Researcher: The target is a Mut7-C RNAse domain-containing protein: MSNSITRKKAADARQEQIAAKNPQFEPEEGPPRFIADVMLGRLARWLRIAGFDVLYSNSFSDDELIDVSCRERRILLSRDTRLLIRRTVRSFIYIESQDVLEQVRQVFKAVNVGSLDSLLTRCLSCNEALLAIPRESVRKAVPEYVYRTQKSFKSCPTCGRVFWAGTHRASVVRILEDLLASRC

The starting design is a 71-residue minibinder: QYNPSDDSEESDKYFREAMRLFEKIKKAKGEEYDKYYERFMKVINKLEEFGNAGQIVKYIELFIEIQELRR

A model of the two together, with the target as the first chain:
């Protein structure tokens, strides 16, 4: 019996165990919150673009992922079947695609996202909610062209970075709304 | 008279220009930064008209990286 046949049987068993767990997401007071495994940084950023609270660190261990997921009642996003079969993992989404838009579509379907009202309201680096700030306060904090051409600014209360929407908001809306329409 | 292959070639040119300008912005300061950023925004506006989904996803990510850079 070859080693490759034994590995295939183990992988098939893990995928069946994950499917059998069939996690259910109970309603919470407010939008779902996530924690993403270290391989899903791009997904974490796109979910933050959509306005979701997503914890991500490239240094989280498997034990930390599980512990934080349980303690903070966060849905664990992972592609690692060995992590997801552990008995203490109850609230999770198994991310199968390597394409970030397909990953976002899968998440939107799994938690039944209905709207994009919180789009572009969260710091993509710090995961903090952004605060609107007066244009006058950013005169020296942003490039002159940006200050001259933009009317609305937000800042992250943790890192201090200043954000402005520019023209890309419409493209973000279009992409993410197409994912909502196609999730069925 | 519309030819979708013409749009694809045009969007690829704008996409390559956006990538080139992004690298210049990363190294630029002061007036040079403003020059490259203004040109980048003009190119991005064209990609919104002609770009495919993959190109649009990528430029959004570049735009965000530019905002995260500190000068």
């Amino acid at each position: 019996m070859s080693n490759s046949i034994t590995r295939k049987k183990a992988a098939d068993a893990r995928q069946e165990q994950i499917a059998a767990k069939n996690p259910q997401f109970e309603p919470e007071e407010g939008p779902p919150r996530f924690i993403a495994d270290v391989m899903l940084g791009r997904l974490a950023r796109w979910l933050r673009i959509a306005g979701f609270d997503v914890l991500y660190s490239n240094s989280f261990s498997d034990d930390e992922l599980i512990d934080v997921s349980c303690r903070e009642r966060r849905i664990l996003l992972s592609r690692d079947t060995r992590l997801l079969i552990r008995r203490t993992v109850r609230s999770f989404i198994y991310i199968e695609s390597q394409d970030v838009l397909e990953q976002v579509r899968q998440v939107f379907k799994a938690v039944n996202v209905g709207s994009l009202d919180s789009l572009l309201t969260r710091c993509l680096s710090c995961n903090e909610a952004l605060l609107a700030i007066p244009r006058e306060s950013v005169r020296k904090a942003v490039p002159e062209y940006v200050y001259r051409t933009q009317k609305s600014f937000k800042s992250c209360p943790t890192c201090g970075r200043v954000f402005w929407a520019g023209t890309h908001r419409a493209s973000v809306v279009r992409i993410l709304e197409d994912l909502l329409a196609s999730r069925c | 008279q519309y030819n979708p292959s013409d749009d694809s070639e045009e969007s690829d040119k704008y996409f390559r220009e956006a990538m080139r300008l992004f690298e210049k912005i990363k190294k630029a300061k002061g007036e040079e930064y403003d020059k490259y950023y203004e040109r980048f925004m003009k190119v991005i506006n064209k990609l919104e008209e002609f770009g495919n989904a993959g190109q649009i996803v990528k430029y959004i990510e570049l735009f965000i990286e530019i905002q995260e850079l500190r000068r």

How does it sit?

Modeller: The structures and binding effects here are all predicted, not measured. Binder helix 3 lays V57, I60 and I64 against target W46, L101, V172, I49 and L124, while its E61 and E68 form salt bridges with target R42 and R45. Helix 2 places Y37 against target Y145, V146 and W164.

Researcher: Which way does affinity move with I60M, E68Q and R70T?

Modeller: Downward, in the prediction. Binder Q68 keeps the hydrogen bond to target S125 but, being uncharged, loses the R45 salt bridge, a plausible cost. M60 trades target S171 for H168, and T70 reaches target P143.

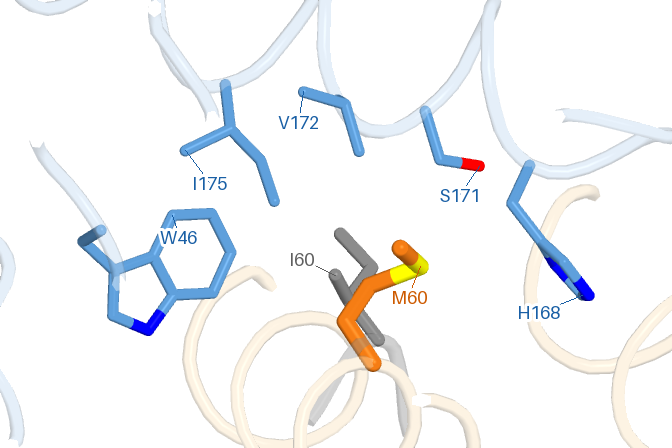
I60M near target W46, H168 and V172, with the old side chain gray, the new orange and target residues blue. In every panel, a dashed line is a polar contact in that particular model; the text follows the consensus of the predictions, so the two can differ.

Researcher: Before I order Y37W, E38P and R71K, do they hurt binding?

Modeller: Yes, predicted binding suffers. Binder W37 retains target Y145 but loses V146 and the hydrogen bond to W164. P38 gives up target Y145, and proline may also strain helix 2.

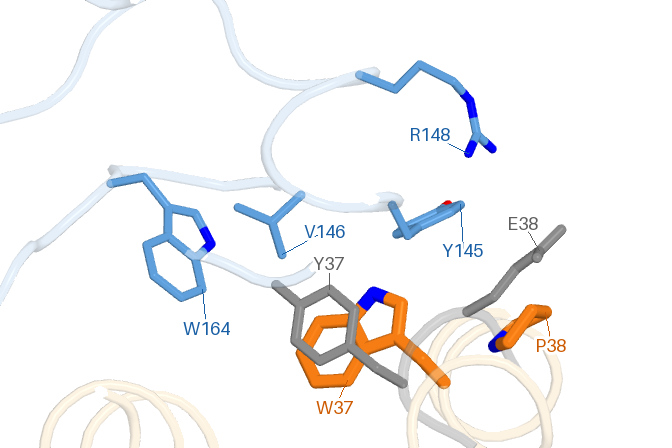
Y37W and E38P near target Y145, V146 and W164.

Researcher: What happens with D34E, M41Q and E68R?

Modeller: Predicted binding gets much weaker, and no reliable placement emerges. Binder D34 and M41 only graze the target, so I suspect the charge reversal at 68, beside positive target R45 and R161.

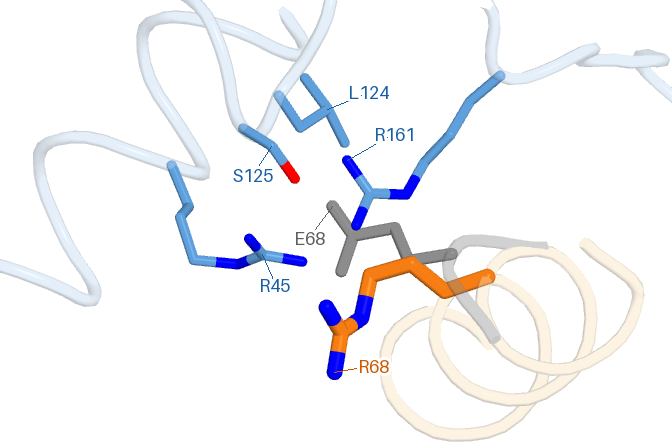
E68R overlaid on the earlier pose, near target R45 and R161.

Researcher: Is binding preserved, improved or reduced following E48M, E61P and E68R?

Modeller: Sharply reduced in the model, with no trustworthy arrangement to inspect. Both glutamates that pair with target arginines are gone, and a proline enters helix 3; any of these could contribute.

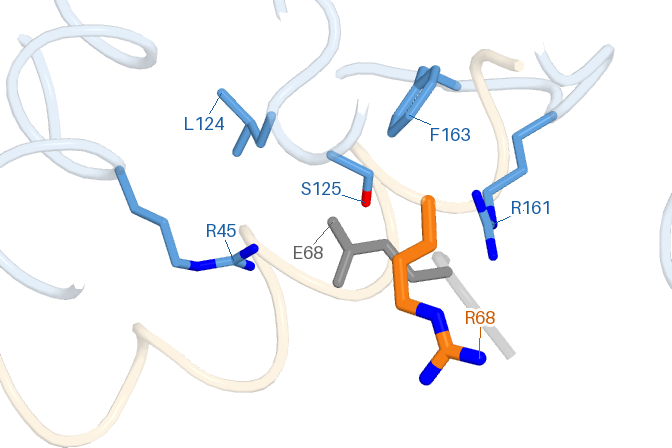
E68R overlaid on the earlier pose, near target R45, S125 and F163.

Researcher: Is the E48L, I60V, R70K mutant a poorer binder than the working design?

Modeller: Yes, it is predicted to be poorer. Target S171 loses hydrogen bonds from binder positions 48 and 59, and the shorter V60 no longer reaches it. We stay with the starting design.

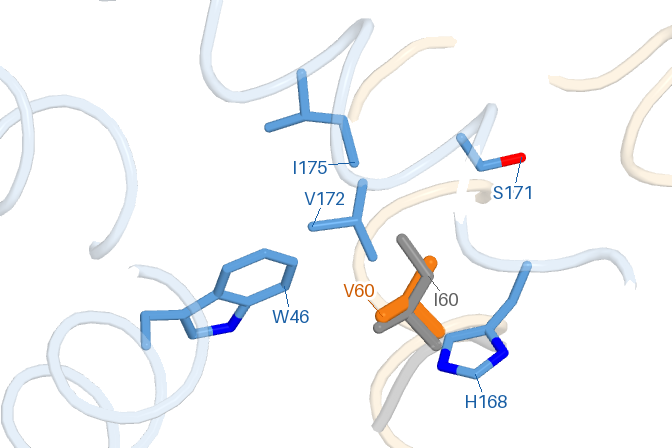
I60V near target W46, S171 and V172.

Researcher: Where does affinity go with I44H and E48F?

Modeller: Upward, by prediction, making this the working design. Where binder I44 has no lasting contact, H44 hydrogen-bonds to target T167 and S171 and rests against H168. F48 exchanges a hydrogen bond to target S171 for packing across A170, S171 and R174, plus a backbone hydrogen bond with R174. Covering more of this target helix probably outweighs the hydrogen bonds lost, including those from binder N45 and Y59.

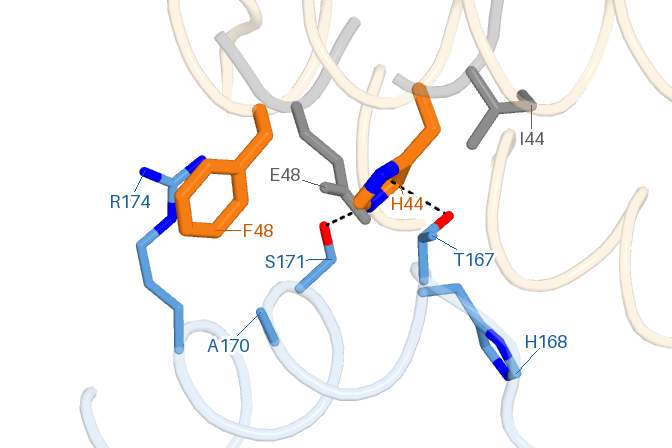
I44H and E48F near target T167, H168, S171 and R174.

Researcher: Would ordering D34F, E38R and E61Q cost us binding?

Modeller: Yes, predicted binding suffers badly, and the mutant finds no dependable position. Glutamine cannot reproduce binder E61's salt bridge with target R42, though the helix 2 mutations may matter too.

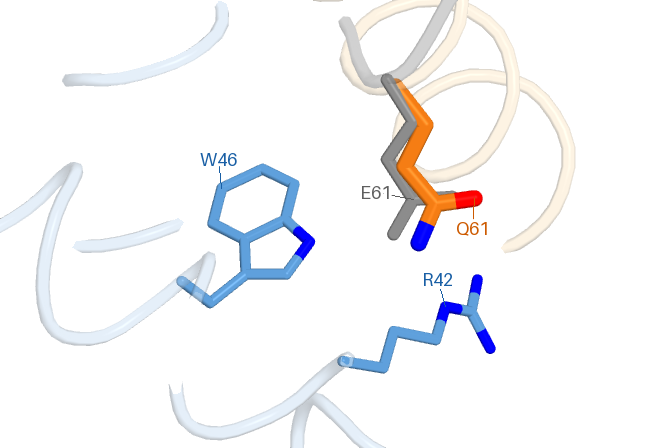
E61Q overlaid on the earlier pose, near target R42 and W46.

Researcher: What if we go with D34K, F48L and F63I?

Modeller: Modelled binding gets weaker. Binder L48 retains target S171 but loses the ring's reach to A170 and R174. K34 meets target Y145 but brings positive charge near R148, which may repel it. I63 still contacts target H168.

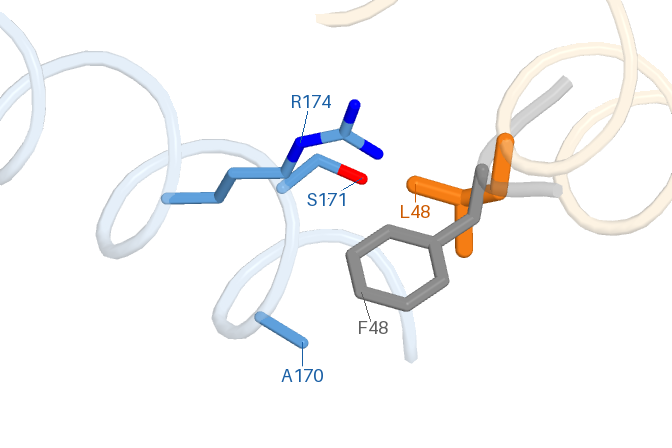
F48L near target A170, S171 and R174.

Researcher: Do A53M and I56P preserve, improve or reduce binding?

Modeller: They greatly reduce predicted binding. Neither new residue holds a contact, and binder positions 56 and 57 both let go of target I175. Proline may distort helix 3; hydrogen bonds from binder Y37 and H44 to target W164 and S171 also disappear.

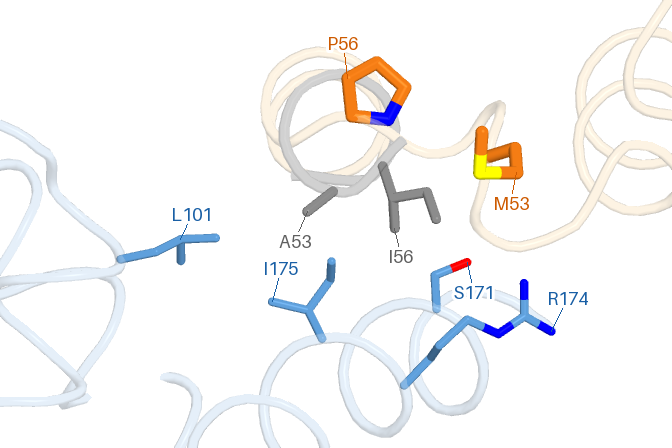
A53M and I56P near target L101 and I175.

Researcher: Does the D34L, L47W, Q67F mutant bind more poorly than the working design?

Modeller: Yes, far more poorly in the prediction, with its placement uncertain. Phenylalanine cannot supply binder Q67's hydrogen bond to the target W164 backbone, and the added bulk at 47 or 67 may fit badly.

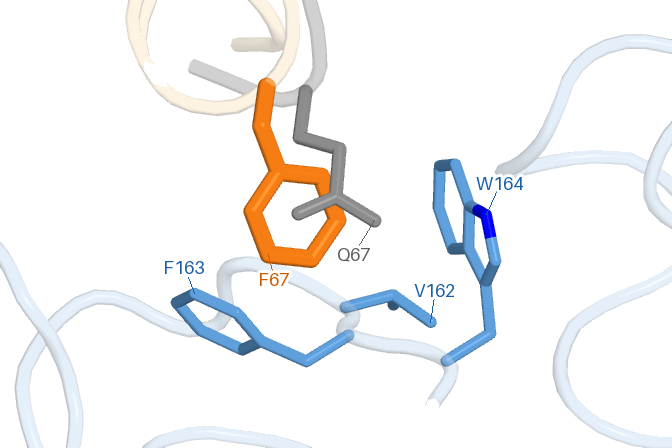
Q67F near target V162, F163 and W164.

Researcher: Which direction does affinity take with Y2L, E38I and E68L?

Modeller: Computed affinity rises, and all three join the working design. Binder L68 settles against hydrophobic target L124 and F163, with a backbone hydrogen bond to R161, while binder E65 takes over the salt bridge with target R45. That suggests packing gained without sacrificing the charge pair. I38 keeps target Y145, and L2 makes no lasting contact.

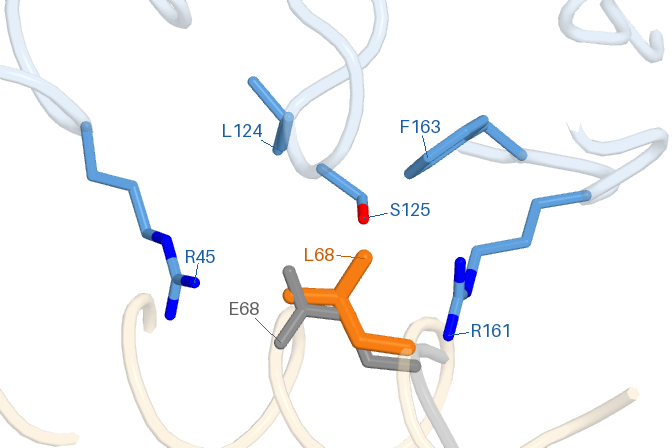
E68L near target R45, L124, R161 and F163.

Researcher: Before Y33F, H44F and F48Y go on the order sheet, do they hurt?

Modeller: No, they are predicted to be essentially neutral, and are not carried forward. Binder F44 still lies against target H168 and S171 but lacks the hydrogen bond. Y48 hydrogen-bonds to target R174 while losing A170 and S171, and F33 keeps target P143.

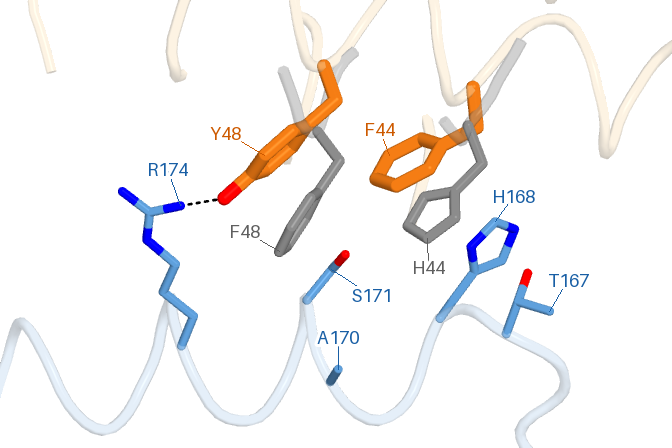
H44F and F48Y near target H168, S171 and R174.

Researcher: What happens to binding with H44Q and I56W?

Modeller: It is roughly unchanged in the model, so the working design stands. Binder Q44 hydrogen-bonds to target T167 and H168 as well as S171, and W56 extends from target I175 to R174. The extra contacts bring no evident benefit.

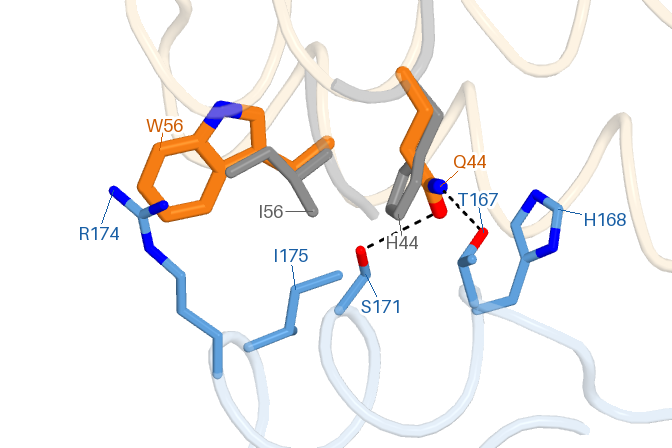
H44Q and I56W near target T167, H168, S171, R174 and I175.

Researcher: Following Y37F, V57L and L68F, is binding preserved, improved or reduced?

Modeller: Strongly reduced, as computed. Without its hydroxyl, binder residue 37 loses the hydrogen bond to target W164, and it shifts from Y145 toward P143. L57 swaps target I175 for V100, and F68 leaves target L124. Each mutation looks conservative, and their effects cannot be separated.

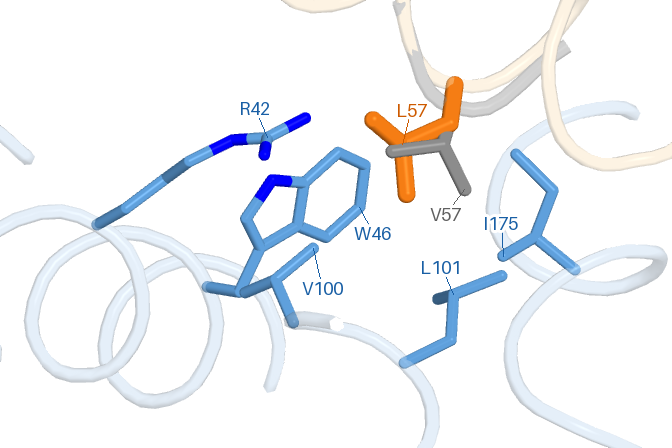
V57L near target W46, V100, L101 and I175.

Researcher: Is the Y33F, K58L, R70L mutant a poorer binder than the working design?

Modeller: No, it is predicted to be better, and becomes the working design. In the binder's tail, L70 keeps target P143 and trades V142 for W164, plausibly a good partner for leucine. F33 stays on target P143, and L58 only brushes target R42. Binder F63 and I64 also gain packing against target W164 and R45, respectively.

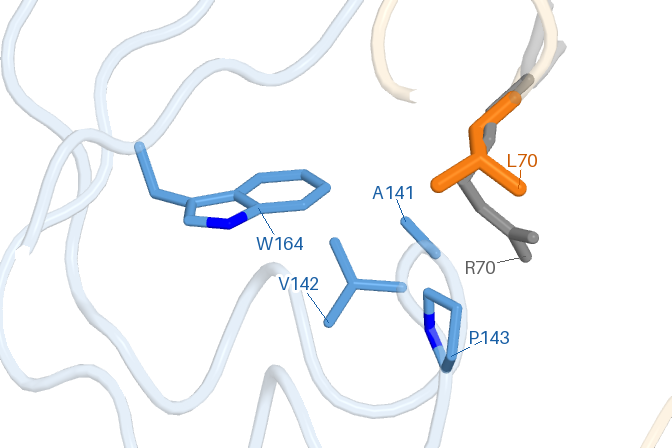
R70L near target V142, P143 and W164.

Researcher: How does affinity move with E61V and L68D?

Modeller: Steeply downward in the prediction, leaving no credible bound arrangement. Valine cannot make binder E61's polar bonds to target R42 and W46, and aspartate would put charge against target F163.

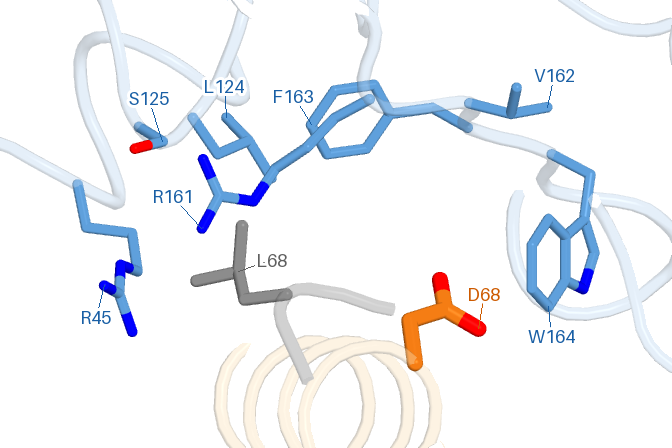
L68D overlaid on the earlier pose, near target L124, R161 and F163.

Researcher: If I order Y37L, E61Q and R71H, does binding suffer?

Modeller: Yes, it is expected to suffer severely, and the placement is unresolved. Binder R71 is peripheral, so likelier causes are losing Y37's hydrogen bond to target W164 and E61's pairing with target R42.

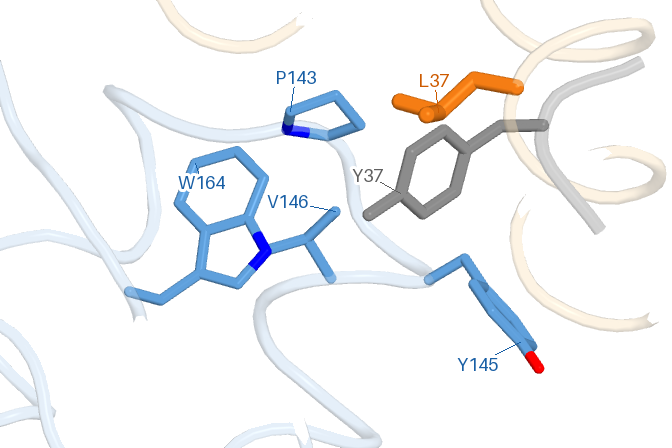
Y37L near target Y145, V146 and W164.

Researcher: What do M41I, Y59H and I64S do to binding?

Modeller: Very little, by prediction, and they are not kept. Binder I41 and H59 loosen their packing against target H168, though H59 retains the hydrogen bond. Small S64 only skims target I49 and L124. A hydrogen bond gained between binder H44 and target T167 may compensate, but the contacts don't fully explain the tolerance.

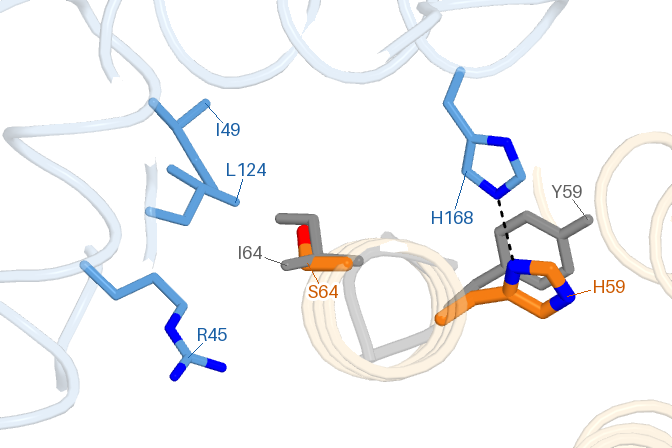
I64S and Y59H near target R45, I49, L124 and H168.

Researcher: Which design comes out best overall?

Modeller: The one carrying Y2L, Y33F, E38I, I44H, E48F, K58L, E68L and R70L. It is predicted to bind far better than the start, with a confidently modelled interface: QLNPSDDSEESDKYFREAMRLFEKIKKAKGEEFDKYYIRFMKVHNKLFEFGNAGQIVLYIELFIEIQLLLR

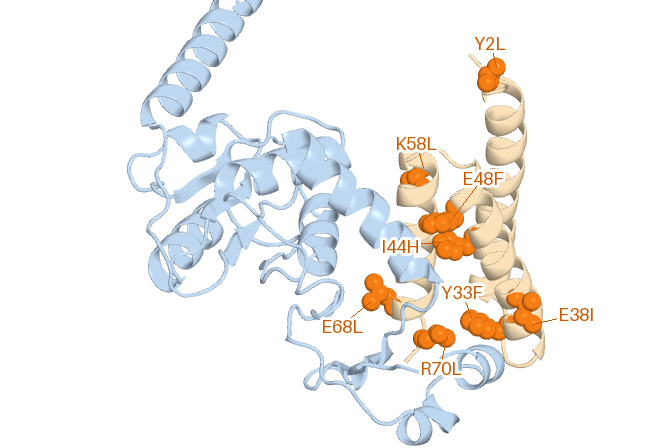
The final complex, with the target pale blue, the binder pale orange and side chains differing from the start as orange spheres.

Researcher: What does this target want from a binder?

Modeller: The predictions favor hydrophobic packing around a few polar anchors, though every mutant combines mutations, so individual roles are inferred. On binder helix 2, they favor tyrosine at 37, hydrogen-bonded to target W164, and an aromatic ring at 48 against target R174. Position 44 should reach target H168 and S171, with histidine, glutamine and phenylalanine all appearing workable.

On helix 3, they favor I56, V57 and I60 over the patch formed by target W46, V172 and I175, glutamates at 61 and 65 facing target R42 and R45, and Q67 bonded to the target W164 backbone. Leucines at 68 and 70 suit target F163, P143 and W164, while binder positions 41, 59 and 64 seem more forgiving.

They disfavor prolines in these helices, replacing binder Y37 or E61, leucine at 48, and arginine or aspartate at 68.